Engineer: The target is a bacterial nucleotidyltransferase, with this sequence: MDTPPAKATVTKENIVDCLLLYRREFESLGVKKLGLFGSYVENKHCPNGDVDVLVEFDPEAKTFDNFIRLSLLLDEILLCQVELVTAKSLSPHIAPRILPKVEYVISD
The starting minibinder has this sequence: MEELKGMSPEELREFLEEMFNEIKSWMRKYKEKVKRYKKKGKRELVRRFLKSTIRWFKDLGLDYVVEIIEENIDEFVDAVLKYLEKLQ

Structure prediction before any mutation:
Amino acid sequence: MDTPPAKATVTKENIVDCLLLYRREFESLGVKKLGLFGSYVENKHCPNGDVDVLVEFDPEAKTFDNFIRLSLLLDEILLCQVELVTAKSLSPHIAPRILPKVEYVISD
Amino acid sequence: MEELKGMSPEELREFLEEMFNEIKSWMRKYKEKVKRYKKKGKRELVRRFLKSTIRWFKDLGLDYVVEIIEENIDEFVDAVLKYLEKLQ
Repeated sequence: MDTPPAKATVTKENIVDCLLLYRREFESLGVKKLGLFGSYVENKHCPNGDVDVLVEFDPEAKTFDNFIRLSLLLDEILLCQVELVTAKSLSPHIAPRILPKVEYVISD
Repeated sequence: MEELKGMSPEELREFLEEMFNEIKSWMRKYKEKVKRYKKKGKRELVRRFLKSTIRWFKDLGLDYVVEIIEENIDEFVDAVLKYLEKLQ
């Protein structure tokens, strides 16, 4: 019926379900927290299907290689454009508006 | 940000060369994933990889380098694609 993940219907619930299915893979990359923000969370326009994802790694796993591996994994899972960010990669002017609105799907 | 704008042309060139070497190393490591994509998908995958790399550089506070890459993203995509063709 729908292709797994059900990315074709790009809803917050579909995205959350997809992310939870791959919890163990994220943990193997050292992901401590994974959250959603932006258009899909704020119930705004989603014309392009972009998904904004915030990640926090365990400190010892915070590497370029793991960041890129996670980014590619998310692309495969969600089959849409994913913007993967860390809190530090957000500008100081924008971060205070985004961080309180992040909805964490994975949190340890 | 002022720190990044204070880079000399030599410092900037050296940094971009190191960045490109890291990209090449990473693309070699993940070339099997890249091979799975069709030609148009390969370009989009490379673009997304570069955007992720840019996001990583923002995490490191290297905003000046980020601006250069973002303003020239298609040229960087082309360079990476040409490199990938040489690996195959």
All structures and outcomes here are computed: they reflect how good the interface is predicted to be, and no experiment backs them.

Engineer: The first round is Phe49His, in the binder's helix 3. What does Phe49 do there, and how does histidine fare?

Analyst: Phe49 packs against the target's Phe64 and Ile68. Histidine scores far below the starting design, which stays the incumbent. The model is too unsure of the new complex for its contacts to be read. A likely reason is that histidine is smaller and more polar, so it suits two greasy neighbors poorly.

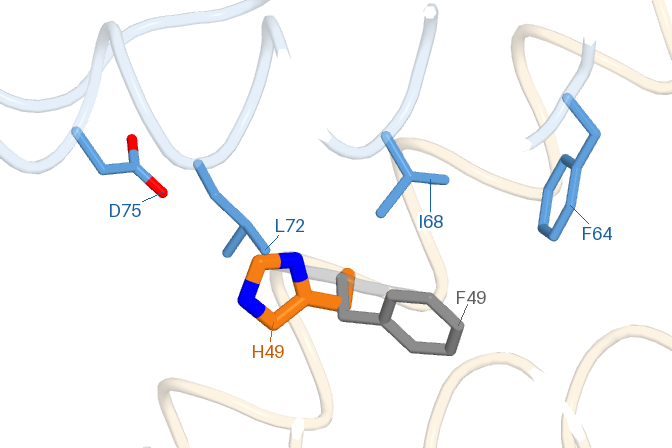
Phe49His, with the old side chain in gray, the new one in orange and the target's Phe64, Ile68, Leu72 and Asp75 in blue. The close-ups each come from a single predicted structure, whose polar contacts are dashed; the text goes by what most predictions agree on, which may be fewer bonds.

Engineer: Next is Lys33Met + Arg48Ala, in helices 2 and 3. What do the two originals hold?

Analyst: Both are charged and both have acidic partners: Lys33 forms a salt bridge with the target's Glu76, and Arg48 forms one with Asp75 while packing on Gln81. The pair is predicted to weaken binding severely, so the incumbent stays. No reliable contacts emerge for either new residue. Losing two positive charges that face acids probably hurts, though the round cannot say which loss matters more.

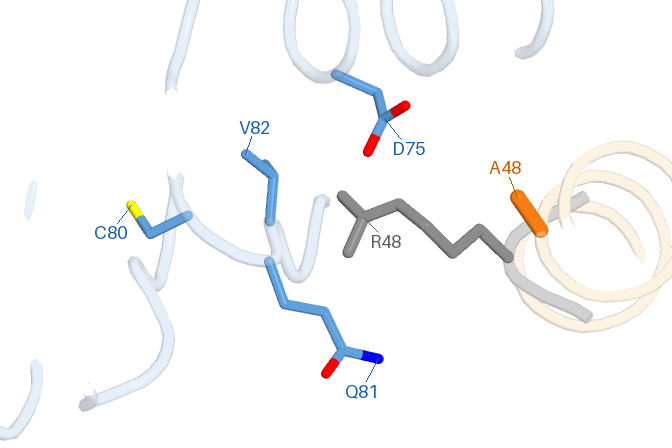
Arg48Ala, beside the target's Asp75, Cys80, Gln81 and Val82.

Engineer: Now Phe49Ile + Ser52Phe, both in helix 3. Phe49 we know; what about Ser52?

Analyst: Ser52 hydrogen-bonds to the target's Ser71. With both mutations the design comes out level with the incumbent, which is kept. Ile49 now packs on Leu72 rather than on Phe64 and Ile68, while Phe52 covers Ile68, Ser71 and Leu72. The added greasy contact may roughly repay the lost hydrogen bond and the lost phenylalanine packing.

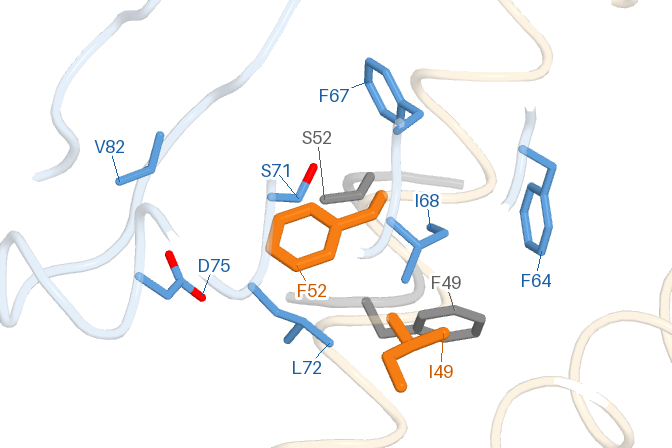
Phe49Ile and Ser52Phe, near the target's Phe64, Ile68, Ser71 and Leu72.

Engineer: The next round is Arg55Lys + Asp59Gly, further along helix 3. What do those positions touch?

Analyst: Arg55 packs on the target's Phe67, Glu83 and Val85 and forms a salt bridge with Glu83. Asp59 forms a salt bridge with Lys62, and it both hydrogen-bonds to and packs on Thr86. The calculation disfavors the double change, and the incumbent remains. Its contacts can't be read with confidence. Glycine has no side chain with which to answer Lys62, which may be part of the cost, but the two mutations are not separated.

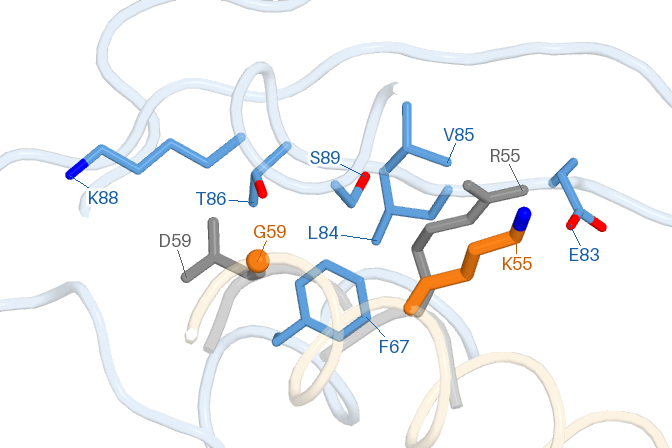
Arg55Lys and Asp59Gly, with the target's Phe67, Glu83, Val85, Thr86 and Ser89.

Engineer: Same two positions, different residues: Arg55Val + Asp59Glu. Where does that land?

Analyst: About even with the incumbent, so nothing is carried forward. Val55 still packs on the target's Phe67 and Val85 but gives up the salt bridge with Glu83. Glu59 keeps the salt bridge with Lys62 and the hydrogen bond to Thr86, and also packs on Lys62 and Lys88. Elsewhere, the binder's Arg48 trades packing on Gln81 for a hydrogen bond to Ser71, and Trp26 loses Leu72. Keeping much of the old contact at both positions plausibly explains the near tie.

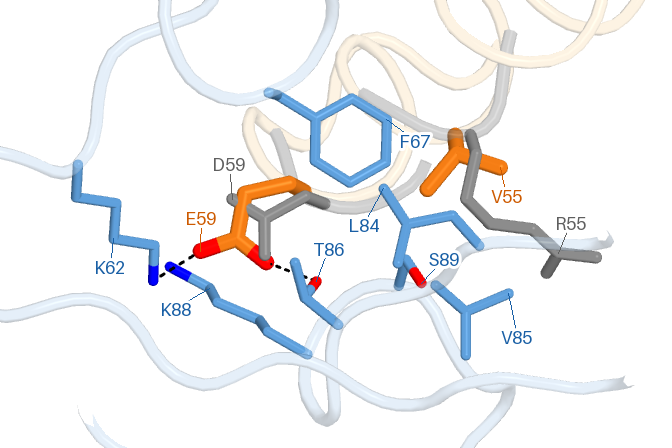
Arg55Val and Asp59Glu, with the target's Lys62, Phe67, Val85, Thr86 and Lys88.

Engineer: And Arg55Ala + Asp59Leu, again replacing the residues that meet Glu83 and Lys62?

Analyst: This version is predicted to bind far more weakly, and the incumbent holds. The modelled complex is too uncertain to assign contacts. Neither new side chain carries a charge, so both salt bridges lose their binder half; that is the probable trouble, although the share of each mutation is unknown.

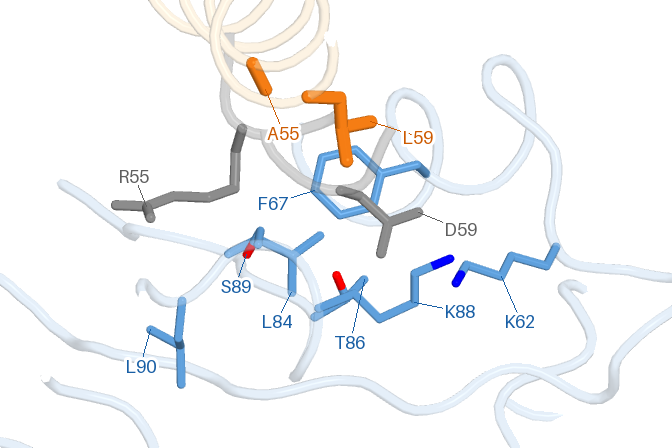
Arg55Ala and Asp59Leu, laid onto the earlier design's pose, with the target's Lys62, Phe67, Thr86 and Ser89.

Engineer: Next, Leu45Val + Phe49His. Does Leu45 do much in helix 3?

Analyst: Very little: it only grazes the target's Leu72, whereas Phe49 packs on Phe64 and Ile68. The pair scores below the incumbent, which stays in place. Again no dependable contacts can be listed. Histidine at 49 also does badly by itself, so its polarity is a reasonable suspect here; what Leu45Val adds can't be told.

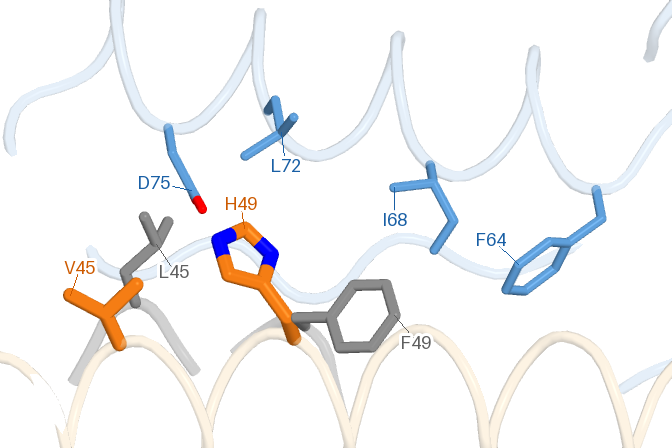
Leu45Val and Phe49His, near the target's Phe64, Ile68, Leu72 and Asp75.

Engineer: Now a single mutation, Ser52Arg, at the serine that hydrogen-bonds to the target's Ser71.

Analyst: The calculation favors it, and Ser52Arg becomes part of the new incumbent. Arg52 keeps the hydrogen bond to Ser71 and packs on that residue, forms a salt bridge with Asp75 and hydrogen-bonds to the backbone of Val82. There are trade-offs in helix 2: Trp26 gains Arg69 but loses Leu72, and Lys29 loses its salt bridge with Asp65. The likely gain is a long, positively charged side chain reaching an acid that serine can't.

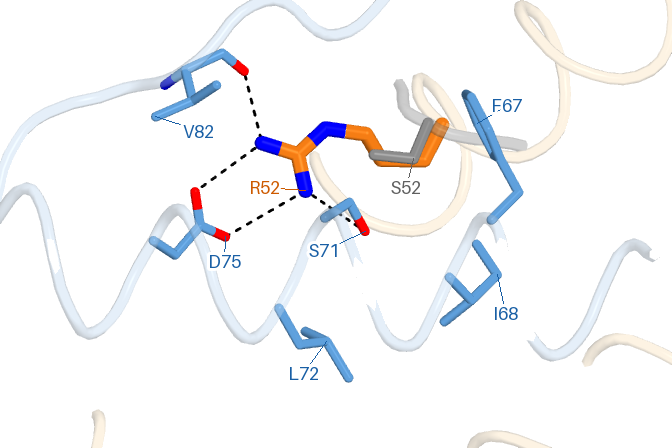
Ser52Arg, with the target's Ser71, Leu72, Asp75 and Val82.

Engineer: Starting from that design, the next round is Arg52Lys + Thr53Asp. What does Thr53 touch?

Analyst: Thr53 packs on the target's Phe64, next to Arg52 with the contacts just described. The double mutant falls far below the incumbent, so Arg52 and Thr53 stay. Its contacts are unclear. Placing a negative charge against a greasy phenylalanine is one likely problem, but the lysine changes at the same time, so blame can't be assigned.

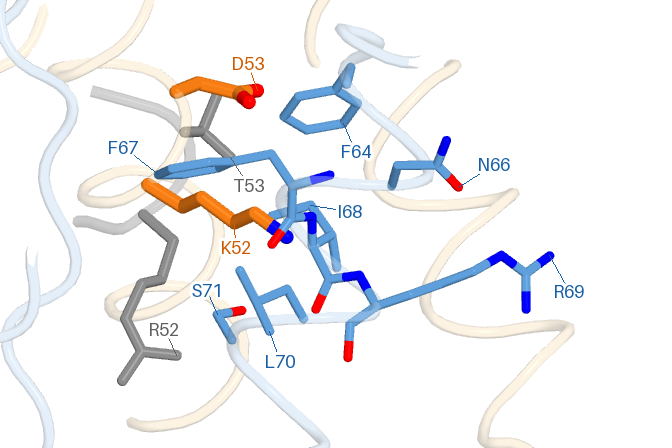
Arg52Lys and Thr53Asp, laid onto the earlier design's pose, with the target's Phe64, Phe67, Ile68 and Ser71.

Engineer: Then Leu45Phe + Arg48Gln. What are those two doing in the current design?

Analyst: Leu45 has no steady contact with the target, and Arg48 forms a salt bridge with Asp75. Together the mutations are predicted to strengthen binding, and both are carried forward. Phe45 packs on the target's Leu72; Gln48 hydrogen-bonds to Gln81 and packs on it. Phe49 also picks up Phe64, and Asp59 picks up Ser89. Since Arg52 already offers Asp75 a positive charge, giving up Arg48 may cost little here, but the round doesn't separate the two changes.

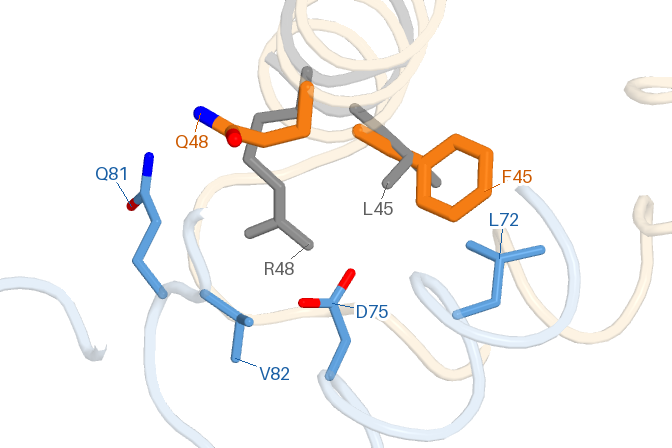
Leu45Phe and Arg48Gln, with the target's Leu72, Asp75, Gln81 and Val82.

Engineer: Phe49Val + Lys58Leu comes next. Phe49 packs on Phe64 and Ile68; what about Lys58?

Analyst: Lys58 packs on the target's Ser89. The pair is predicted to bind more weakly than the incumbent, which stays. Val49 just brushes Ile68, while Leu58 still packs on Ser89. In helix 2, Trp26 swaps Phe64 for Leu72, Tyr30 swaps Leu72 for Arg69, and Lys33 loses its salt bridge with Glu76; Lys51 gains one with Glu83. Valine is probably too small to fill phenylalanine's place, though the leucine's part remains untested.

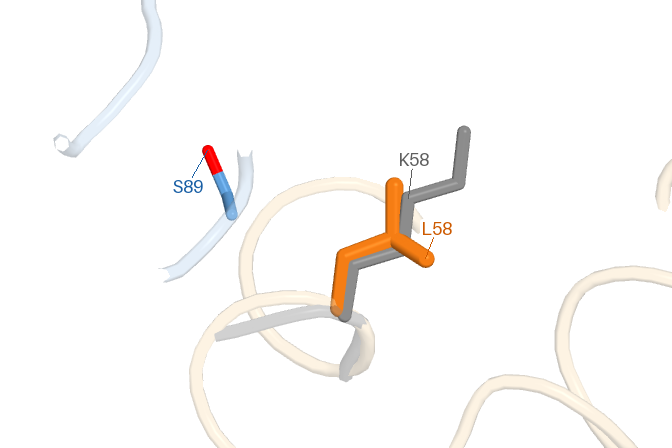
Lys58Leu, beside the target's Ser89.

Engineer: Now Met1Pro + Lys29Glu: one at the very start of the chain, one in helix 2.

Analyst: Met1 has no steady contact with the target. Lys29 now sits close to Arg69, positive beside positive. This combination scores above the incumbent and replaces it, with both mutations kept. Glu29 forms a salt bridge with Arg69, while Pro1 still touches nothing steadily. On the debit side, Trp26 loses Phe64 and Glu22 ends up near Asp65, a like charge. Turning a repulsion into an attraction is the likely benefit, although Lys29Glu isn't tested without Met1Pro.

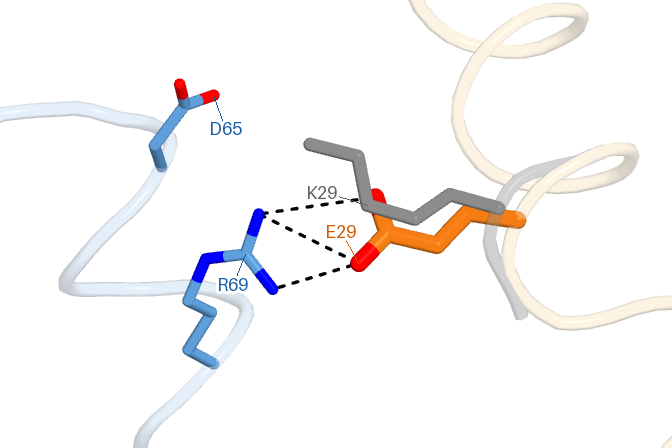
Lys29Glu, with the target's Asp65 and Arg69.

Engineer: Trp26Ile is next, alone. What would the helix 2 tryptophan give up?

Analyst: Trp26 packs on the target's Asp65, Ile68, Arg69 and Leu72. Isoleucine is strongly disfavored by the calculation, and Trp26 stays. Ile26 keeps only Asp65 and Ile68. Ile23 gains Phe64 and Phe49 gains Leu72, but Arg52 loses its hydrogen bond to the backbone of Val82, and Arg55 loses both its packing on Ser89 and its hydrogen bond to that residue's backbone. Isoleucine probably lacks the size to cover the same surface.

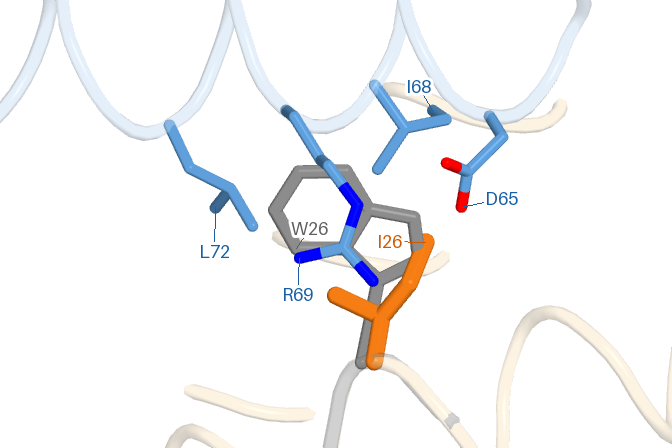
Trp26Ile, with the old binder laid onto the new pose and the target's Asp65, Ile68, Arg69 and Leu72.

Engineer: One turn along that helix, Tyr30Arg. What does the tyrosine contribute?

Analyst: It packs on the target's Leu72. Arginine drops the prediction far below the incumbent, so Tyr30 remains. Arg30 finds no steady contact, and Glu29 loses its salt bridge with Arg69; Glu22 also moves away from Asp65. The simplest inference is that a charged side chain doesn't replace an aromatic one against leucine.

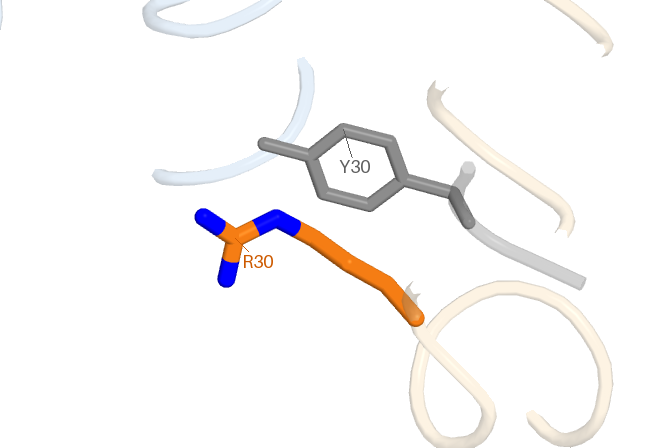
Tyr30Arg, with the old binder laid onto the new pose and no target residue close enough to be drawn.

Engineer: Tyr30Arg again, this time with a partner: Tyr30Arg + Leu60Gln. Does Leu60 touch the target?

Analyst: Not steadily. The pair is predicted to weaken binding by a wide margin, and the incumbent is unchanged. Arg30 merely skims the target's Leu73 and Glu76, and Gln60 skims Lys62. Met19, Ile23 and Met27 pick up Phe64, Ile68 and Leu72 respectively, but Trp26 loses Asp65 and Ile68, and Glu29 loses Arg69. The missing tyrosine packing again looks like the likely cause.

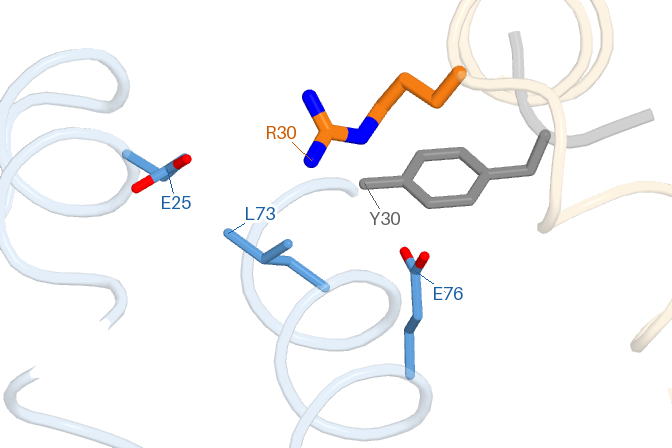
Tyr30Arg, with the old binder laid onto the new pose and the target's Glu25, Leu73 and Glu76.

Engineer: Trp26Ile also returns, as Trp26Ile + Tyr83Phe. Tyr83 is in helix 4; is it at the interface?

Analyst: No, neither Tyr83 nor Phe83 has a steady target contact. The result sits far below the incumbent, which keeps its tryptophan. Ile26 packs on Phe64 and Ile68, without Trp26's contacts to Asp65, Arg69 and Leu72. Arg55 loses its hydrogen bond to the backbone of Ser89, and Asp59 its packing there. As with Trp26Ile alone, lost aromatic bulk is the likely explanation.

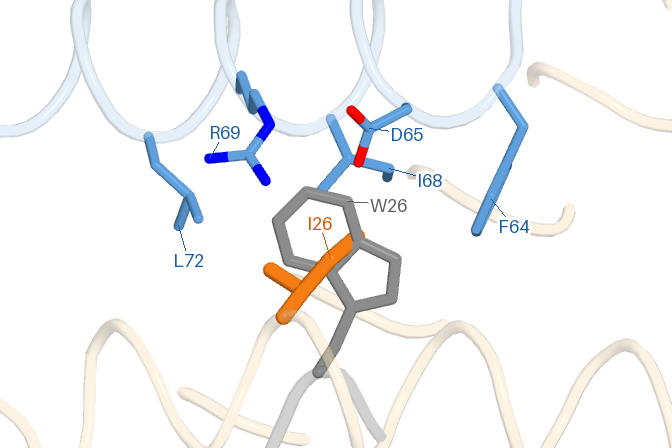
Trp26Ile, with the target's Phe64, Asp65, Ile68, Arg69 and Leu72.

Engineer: And Tyr30Arg + Val65Ser, where Val65 is another helix 4 residue?

Analyst: Val65 has no steady contact, and neither does Ser65. The design scores below the incumbent, which stands. Here Arg30 does find a partner, a salt bridge with the target's Glu25, yet Trp26 loses Asp65 and Ile68 and Glu29 loses Arg69. Met19, Ile23 and Met27 gain the same contacts as in the Leu60Gln round. The new salt bridge apparently doesn't make up for the tyrosine. Why the drop is smaller than with Tyr30Arg alone, the contacts don't explain.

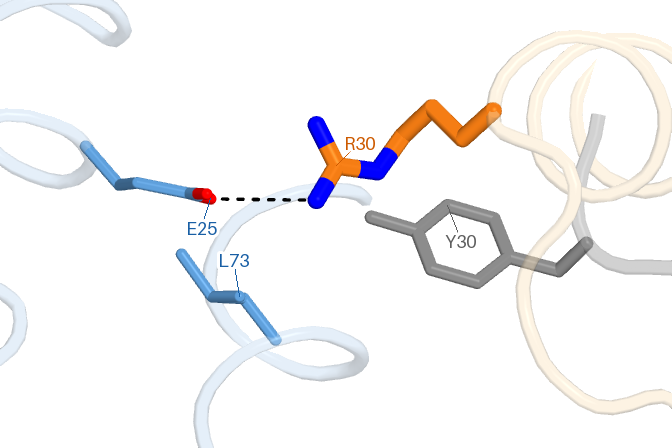
Tyr30Arg, with the old binder laid onto the new pose and the target's Glu25 and Leu73.

Engineer: So which design finishes on top?

Analyst: The one carrying Met1Pro, Lys29Glu, Leu45Phe, Arg48Gln and Ser52Arg. It scores far above the starting design, and its modelled interface is confident. Its sequence is: PEELKGMSPEELREFLEEMFNEIKSWMREYKEKVKRYKKKGKREFVRQFLKRTIRWFKDLGLDYVVEIIEENIDEFVDAVLKYLEKLQ

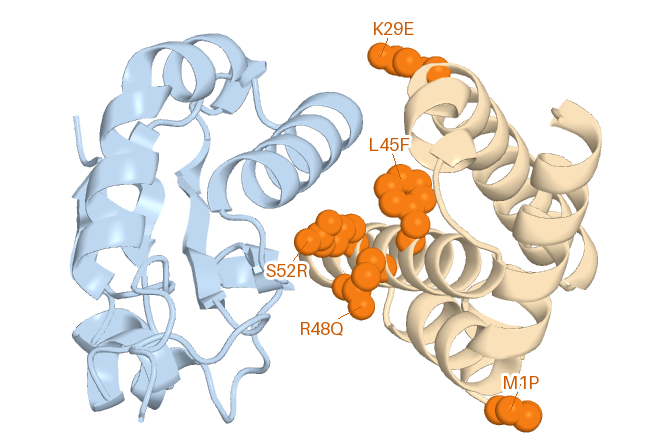
The whole final complex, with the target in pale blue, the binder in pale orange and the side chains that differ from the start as orange spheres.

Engineer: What does this target want from a binder?

Analyst: The predictions favor large, greasy side chains over the target's Phe64, Ile68 and Leu72, with charges matched around them. In helix 2, Trp26 and Tyr30 should stay aromatic: isoleucine at 26 and arginine at 30 each lose alone and in company. In helix 3, position 49 wants a sizeable hydrophobic residue. Histidine fails there by itself; isoleucine holds level and valine falls behind, but each of those comes with a second mutation. Phenylalanine at 45 looks useful over Leu72, though it is only seen together with Arg48Gln.

Around that patch, arginine at 52 has the cleanest support, since it wins alone and meets Asp75. Glutamate at 29 suits Arg69, with the caveat that Met1Pro arrives with it. At 59, an acid facing Lys62 seems wise: glutamate holds level, while glycine and leucine lose, always with position 55 changing too. Position 55 itself is less clear, as valine is tolerated in one pairing. Keeping Lys33 opposite Glu76 is prudent but not separately tested.

What the predictions advise against is shrinking or charging the aromatic positions, leaving Lys62 without an acid, and counting on a new salt bridge to repay lost packing.